Side-chain edits in a nanobody against a Mesorhizobium DNA ligase family protein

The target is an ATP-dependent DNA ligase family profile domain-containing protein from Mesorhizobium, possibly a single domain of it: MAERLAFIPPMTPKLAAMPPLGDGWIHEVKLDGYRAQVVINGPNDIQVFTKSGADWSPNFAGIVEAARGLEVENAIIDGEAVIVNAAGLPDFNAMQRMVRKDPYAAVLGAFDIMHLNGHDLRDIGCKARREMLFSIIKPNSRIQFSEALPGDAKSIFYLVEQAGLEGVVSKRIDSRYHGGPSSNWVKAKCWKRRPRPQR

The starting binder was a nanobody of 116 residues: QVQLVESGGGLVRTGGSLRLSCAASGSLLGIRSMKWYRQAPGLQREWIATISSRGQVKYASSVEGRFTGSRENEETVYLYLNNLEPEDTAVYYCEVQNVLIFRSYWGQGTQVTVSS

Folding the sequences together gives this model.
């Protein structure tokens, strides 16, 4: 039998004022929720871990159920768990309030895959890992693919800002996956440019 | 706001081919995933293909090998229907997903009718 998959320390982005320029980067919406890692060791052995490696599978039962439907032997999927409001926007306050109360409330915005069907994918480039992830995601699932956005960095950042979203995460197309901080992933936040009412 | 128009449906004989198109316009330009569905009379809507914002395509097993999806640009995708059978008769729908805000929009559909 293949070795049982375990939690992998997540890759984390470096903060920057603006998304990096150039053809070697892909850009994604910076989702505003909780980092979540789905570890699948079969249909009856699915766990969801937080960024720190705590097992929060009971809090994410809806994501566990969606992962059971992926028709994979095993996998490790990286993403951001979010709760969306009626307009479809991530709502972090709702996430904080509801994560212990409604285990079916969150959707996983999946953006990476580190293992699939007995194969360690961490040495494969970011673009290729994302293509493999896209291929296994089911339609109308609580696990949804977080697409790389088309266009240049400045146009994307402007569009994300106009949509009222938190920001952009940019990743080097050919980067490998490894745990901890990496300059190959860069986050840029939009919110500090727009004053918000305090509560 | 997003507007979707499917086209290219029609009447075709068994073994024939059609090209469907879905054109999406509005403030979501360049940030969208597009999916094809069909609904035969009396049946539930069936997913048949997804075309990602970057043009990657995946298919339902029921149509793989016969149908081919492609993206022309950020606004327009195609679905090529080959070797059509009477069982492919359905209204074909396009769904665009706003990948920024987890929201989907639907077109009115285009009728495909396959005669014996």
């Amino acid at each position: 039998m293949a070795e049982r998959l375990a939690f992998i320390p997540p890759m984390t982005p470096k903060l920057a004022a603006m998304p990096p320029l150039g053809d070697g980067w892909i850009h994604e919406v910076k989702l505003d929720g909780y980092r979540a890692q789905v570890v699948i060791n079969g249909p009856n052995d699915i766990q969801v871990f937080t960024k720190s490696g705590a097992d929060w599978s009971p809090n994410f039962a809806g994501i566990v159920e969606a992962a059971r439907g992926l028709e994979v032997e095993n996998a490790i999927i990286d993403g951001e768990a979010v709760i969306v409001n009626a307009a479809g926007l991530p709502d972090f306050n709702a996430m904080q309030r509801m994560v212990r109360k409604d285990p079916y409330a969150a959707v996983l915005g999946a953006f990476d895959i580190m293992h699939l069907n007995g194969h360690d994918l961490r040495d494969i480039g970011c673009k290729a890992r994302r293509e493999m992830l896209f291929s296994i995601i089911k339609p109308n699932s609580r696990i949804q693919f977080s697409e790389a956005l088309p266009g240049d960095a400045k146009s994307i950042f402007y569009l994300v800002e106009q949509a009222g979203l938190e920001g952009v995460v940019s990743k080097r197309i050919d980067s490998r996956y490894h745990g901890g901080p990496s300059s190959n992933w860069v986050k840029a936040k939009c919110w500090k440019r727009r004053p918000r009412p305090q509560r | 706001q997003v507007q979707l128009v499917e086209s290219g449906g029609g009447l075709v004989r068994t073994g024939g081919s059609l090209r469907l198109s879905c054109a999406a316009s509005g403030s979501l330009l360049g940030i969208r995933s597009m999916k094809w569905y069909r609904q035969a009379p009396g049946l539930q809507r069936e997913w048949i293909a997804t075309i990602s914002s970057r043009g990657q395509v995946k298919y339902a097993s029921s149509v793989e090998g016969r149908f081919t999806g492609s993206r022309e640009n950020e606004e327009t995708v195609y679905l090529y229907l080959n070797n059509l059978e009477p069982e492919d008769t359905a209204v074909y729908y396009c769904e665009v997903q706003n990948v920024l805000i987890f929201r989907s929009y639907w077109g009115q559909g285009t009728q495909v009718t396959v005669s014996s």

The site spanned the target's helix residues F134 and L159, strand residues V82 and Q144, and loop residues including L89 and E147 to P150. All three of the binder's complementarity-determining regions (CDRs) reached it. Numbering is sequential along each chain and follows no antibody scheme. Every structure and binding effect here was computed, and none was measured.

Step 1. The edit S to Y at position 53, in CDR2, was classed as strongly affinity-reducing in the prediction. S53 had hydrogen-bonded to the target's E147 and the backbone of A148, whereas the variant had no reliable pose. Tyrosine keeps a hydroxyl, but probably holds it too far out for these partners.

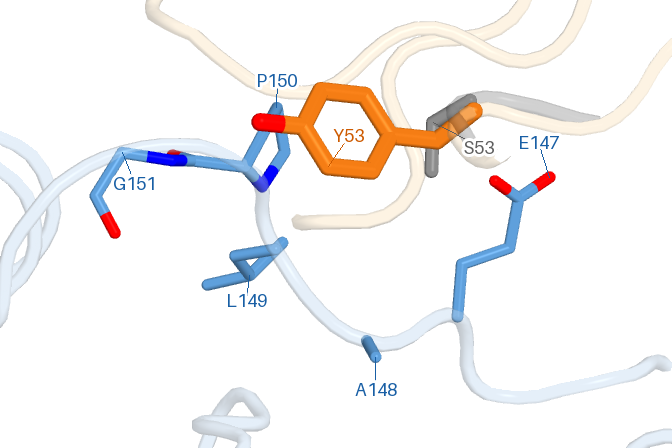
S to Y at position 53, overlaid on the earlier pose near target E147 to G151, with the old side chain gray, the new one orange and target residues blue. Here and below, any dashes link polar atoms that lie close in one sampled model; some don't hold up in repeat predictions, and the text doesn't count them.

Step 2. Changing S to T at position 33, in CDR1, made the binder less sticky in the model. The hydrogen bond to target E147 survived, but the binder's L100 lost target L159 while its I101 gained target G88. The added methyl group may have shifted the neighboring CDR3.

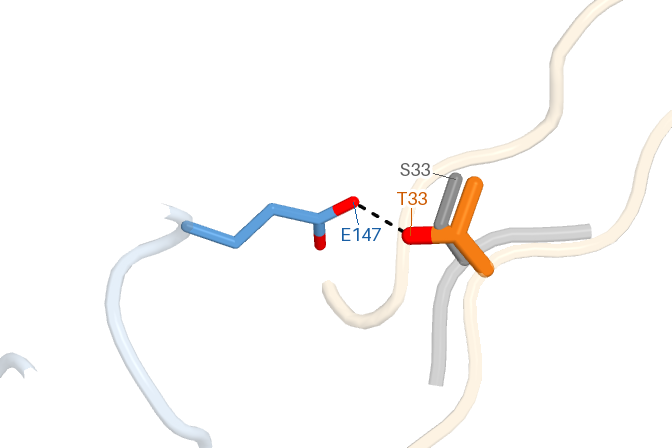
S to T at position 33, beside target E147.

Step 3. With V to W at position 57, in CDR2, predicted binding was severely impaired. Valine had only grazed target F134, and the variant could not be placed with confidence. So little contact offers no explanation, although the bulky ring may have disturbed the binder's own loop.

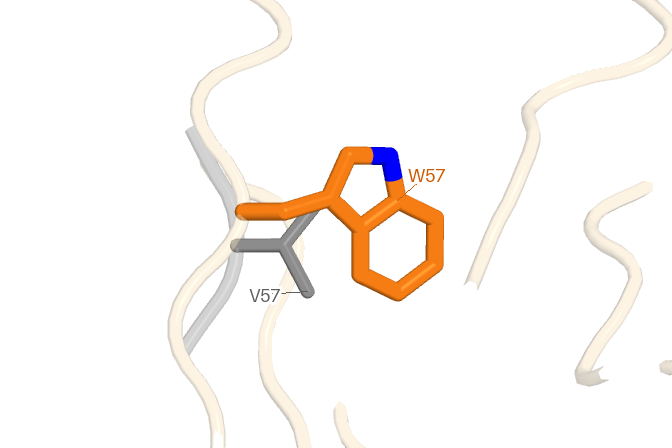
V to W at position 57, with no target residue close enough to draw.

Step 4. Against the best design so far, Q to H at position 97, in CDR3, was predicted to lose on binding. Glutamine had hydrogen-bonded to target Q144, and histidine left the pose uncertain. Its shorter, stiffer side chain may have fitted less well.

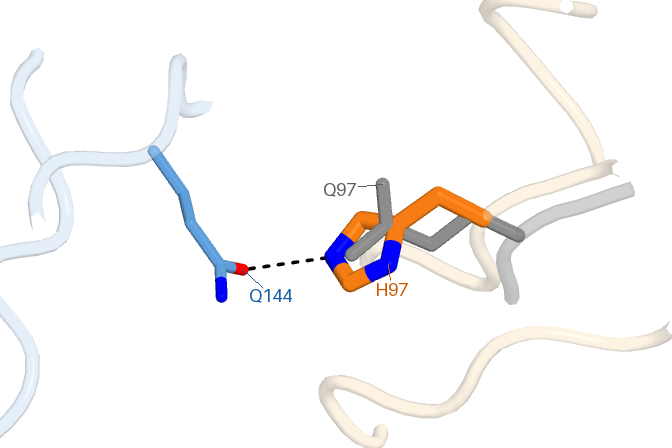
Q to H at position 97, near target Q144.

Step 5. Together, K to D at position 58 and L to V at position 100 gave far worse computed binding, with no dependable pose. In CDR2, K58 had lain against target F134 and hydrogen-bonded to the backbone of F134 and I137. In CDR3, L100 had touched target L149, L159 and L165. Aspartate cannot donate hydrogen bonds as lysine does, and valine has less reach than leucine, so either edit could have been responsible.

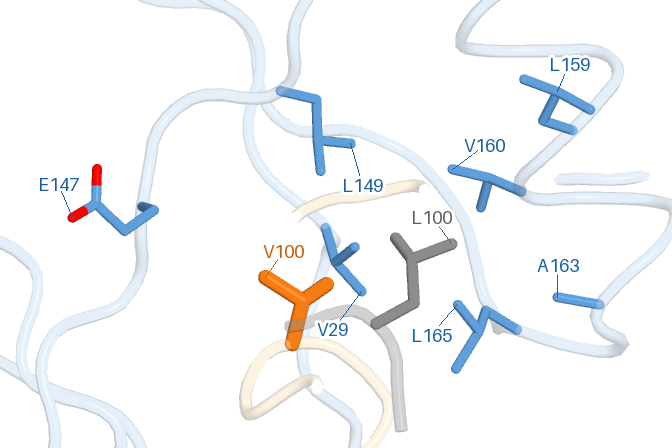
L to V at position 100, among target residues including L149, L159 and L165.

Step 6. The edit G to W at position 30, in CDR1, was predicted to be affinity-reducing. Glycine had made no lasting target contact, and the variant's placement was unreliable. The contacts give no reason, but the loop may have needed glycine's flexibility or small size.

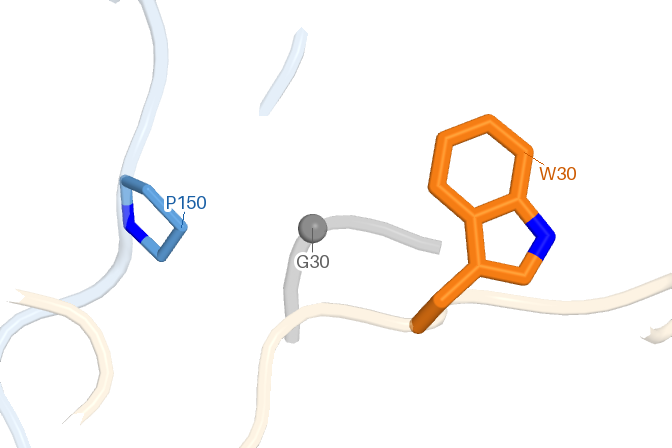
G to W at position 30, overlaid on the earlier pose near target P150.

Step 7. Changing R to L at position 54, in CDR2, made the modelled binder stickier. Arginine had rested on target A148. Leucine kept that contact and added P150, while the binder's F102 gained target P90. A compact, uncharged side chain plausibly suited the nonpolar alanine and proline. This variant became the best design so far.

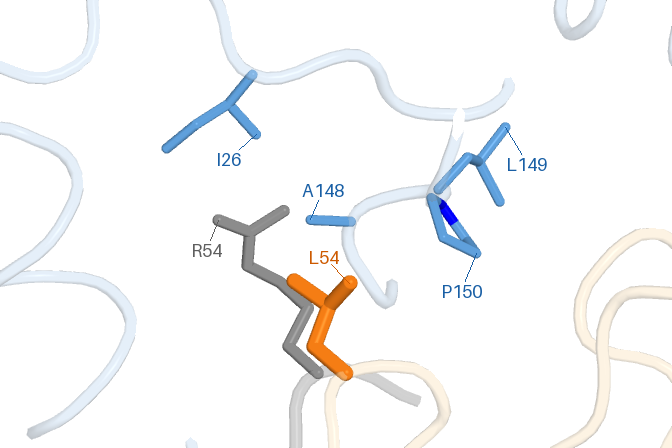
R to L at position 54, near target I26 and A148 to P150.

Step 8. With V to A at position 99, in CDR3, predicted binding was essentially unchanged. Alanine still touched target E147, suggesting that valine's extra carbons contributed little. The binder's L29 and L54 lost target A163 and P150, respectively, without evident cost. The edit was not kept.

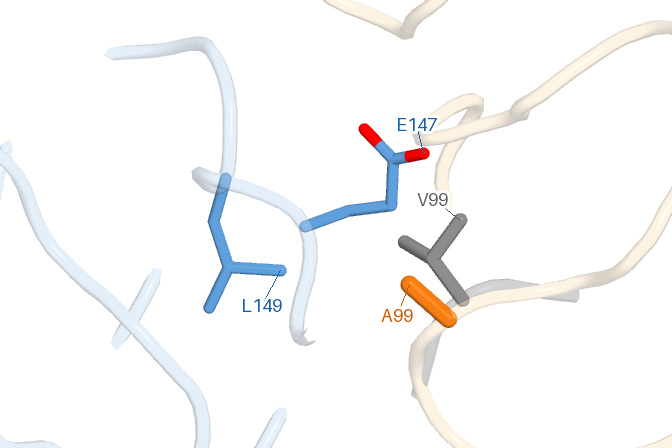
V to A at position 99, beside target E147 and L149.

Step 9. Against the best design so far, S to Y at position 52, in CDR2, lost heavily on predicted binding. Serine had sat against target F134, and the variant found no convincing pose. Aromatic rings can stack, but here there was probably no room for another.

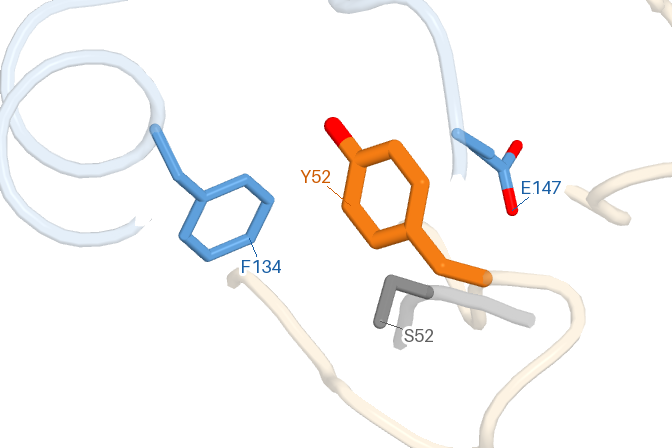
S to Y at position 52, near target F134 and E147.

Step 10. The edit F to W at position 102, in CDR3, gave better computed binding. Both rings contacted target L31, V82 and V84. Tryptophan added V107 and G109, while giving up P90, Q144 and G88, including a backbone hydrogen bond to G88. The larger ring probably filled this hydrophobic pocket well enough to outweigh those losses. The edit was carried forward alongside L54.

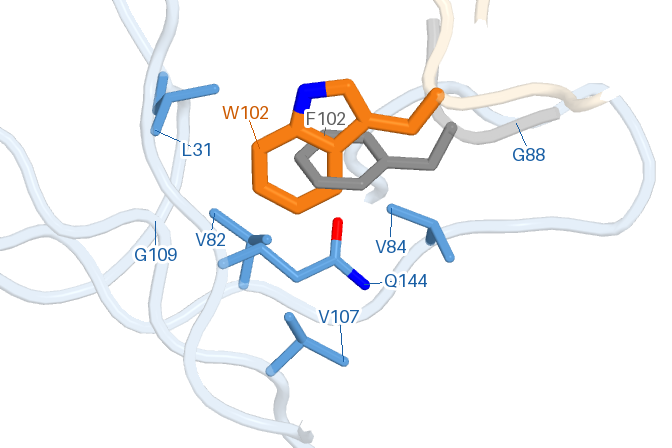
F to W at position 102, among target residues including L31, V82, V84, V107 and G109.

Step 11. The paired edits L to V at position 29, in CDR1, and L to F at position 54 were classed as affinity-reducing in the prediction. V29 lost target A163, and F54 held neither A148 nor P150. The binder's I31 also lost target L149. A new contact between its R32 and target E147, and the restored backbone bond from position 102 to G88, did not compensate. Valine may have been too short or phenylalanine too bulky, but their effects could not be separated.

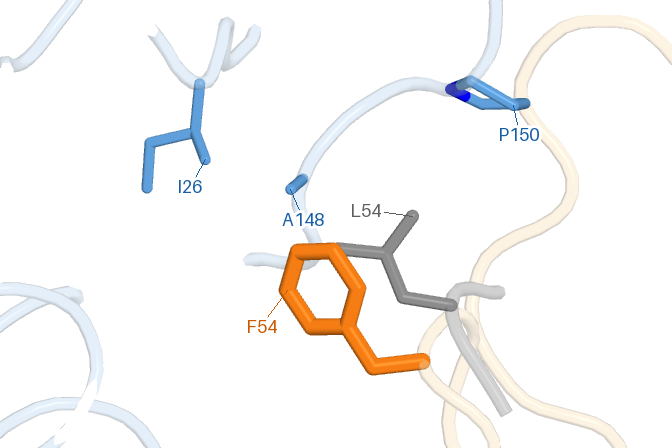
L to F at position 54, near target I26, A148 and P150.

Step 12. Changing S to A at both positions 52 and 53 left the binder less sticky in the model. A52 still touched target F134. A53 kept its backbone hydrogen bond to target E147 but lost serine's other bonds to E147 and A148. The missing hydroxyl at 53 was the likelier cause, though neither edit was tested alone.

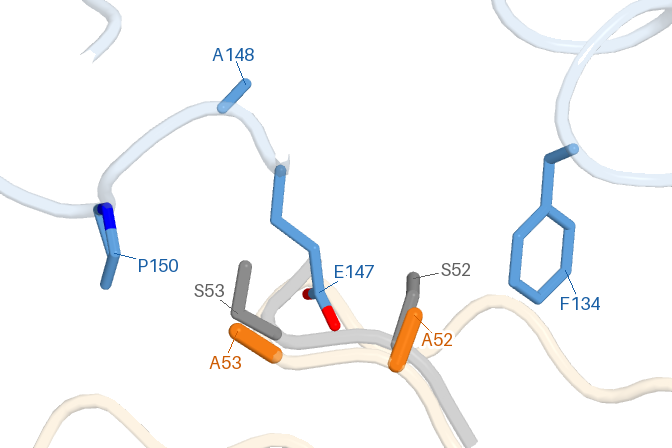
S to A at positions 52 and 53, near target F134, E147, A148 and P150.

Step 13. With Q to N at position 56, in CDR2, predicted binding was impaired. Glutamine had reached target E131 and F134, but asparagine, one carbon shorter, reached only F134. Length therefore seemed to matter, and a regained hydrogen bond between the binder's Q97 and target Q144 did not make up the difference.

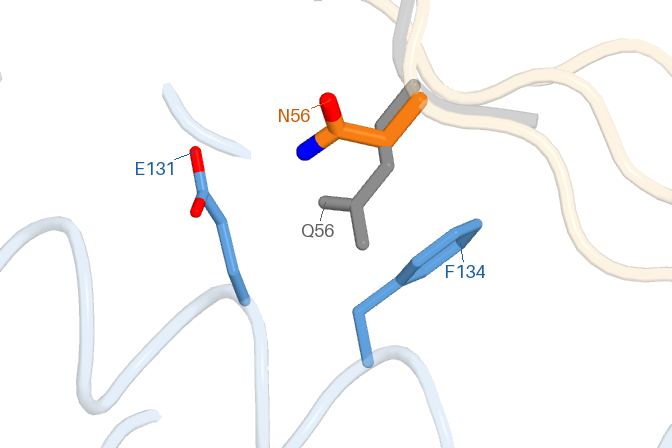
Q to N at position 56, beside target E131 and F134.

Step 14. Against the best design so far, S to R at position 53 was predicted to lose by a wide margin. Arginine might have paired with the acidic target E147, but it lay against P150 instead, and serine's hydrogen bonds vanished. The binder's L54 also lost A148 and P150. Together with the tyrosine and alanine variants, this suggested a need for a small side chain bearing a hydroxyl.

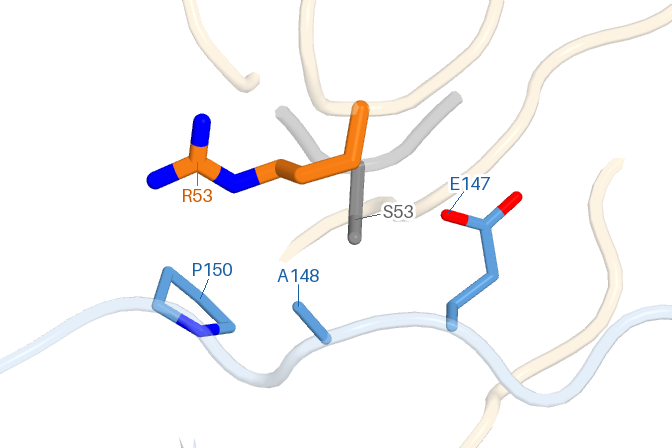
S to R at position 53, near target E147, A148 and P150.

Step 15. Together, M to F at position 34, in CDR1, and V to T at position 57 gave better computed binding. Position 34 had no steady target contact before or after, and position 57 still only brushed target F134. The contacts thus did not explain the gain. Better internal support for the loops was possible, but neither edit could be credited alone. Both were kept.

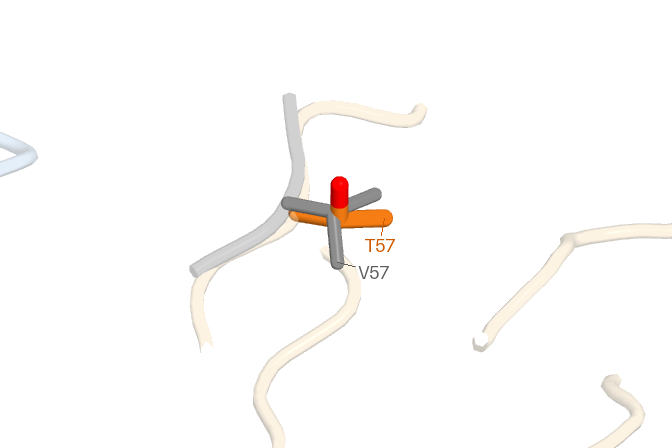
V to T at position 57, with no target residue close enough to draw.

Step 16. The edit R to L at position 103, in CDR3, was predicted to be about affinity-neutral. Arginine had skimmed target A86 and A87, whereas leucine settled against A87 and G88, and the binder's W102 gained target Q144. These small loop residues may have offered too little surface to matter. The edit was not kept.

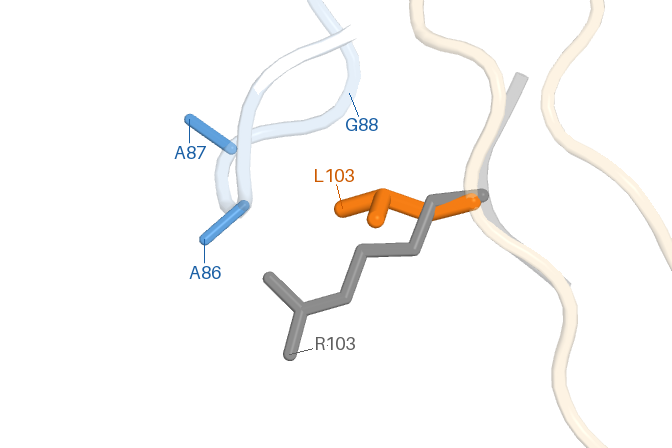
R to L at position 103, beside target A86, A87 and G88.

Step 17. Changing L to F at position 29 left the modelled binder about as sticky as before. Leucine had no persistent target contact in this design, while phenylalanine reached target L159, Q162 and A163. Added contact again brought no clear benefit, and leucine was retained.

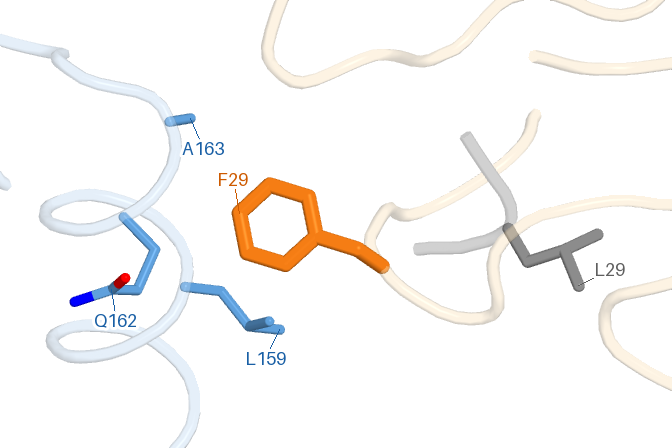
L to F at position 29, with the old binder overlaid on the new pose near target L159, Q162 and A163.

The best design overall came from step 15 and carried F34, L54, T57 and W102. It had a confidently modelled interface and was predicted to bind far better than the starting nanobody.

Its sequence was: QVQLVESGGGLVRTGGSLRLSCAASGSLLGIRSFKWYRQAPGLQREWIATISSLGQTKYASSVEGRFTGSRENEETVYLYLNNLEPEDTAVYYCEVQNVLIWRSYWGQGTQVTVSS

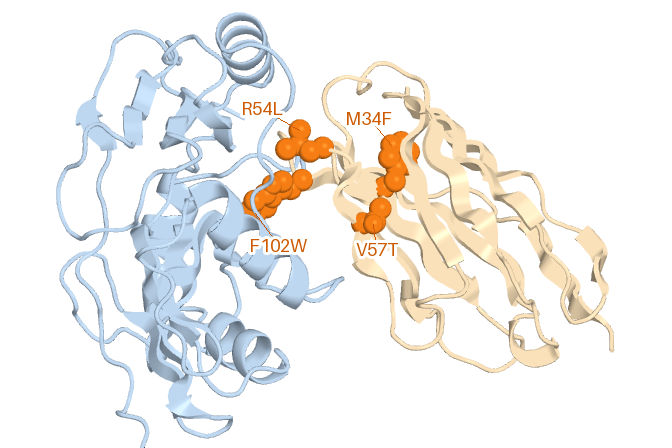
The final complex, with the target pale blue, the binder pale orange and side chains that differ from the start as orange spheres.

For this target, the predictions favored nonpolar side chains matched to the available space. These were tryptophan at binder position 102 for the pocket of target L31, V82, V84, V107 and G109, and leucine at 54 against target A148 and P150. The binder's I31 and L100 covered the patch around target L149 and L159, although neither was edited alone.

The favored polar contacts came from serines at binder positions 33 and 53, both bonded to target E147. Around target F134, the models favored a small residue at 52 and the reach of glutamine at 56, while K58 supplied hydrogen bonds to the target backbone. The binder's F34 and T57 were supported only as a pair.

The predictions argued against bulky residues at binder positions 30, 52, 53 and 57, threonine at 33 and histidine at 97. Extra contact from positions 29 and 103 brought no clear computed gain.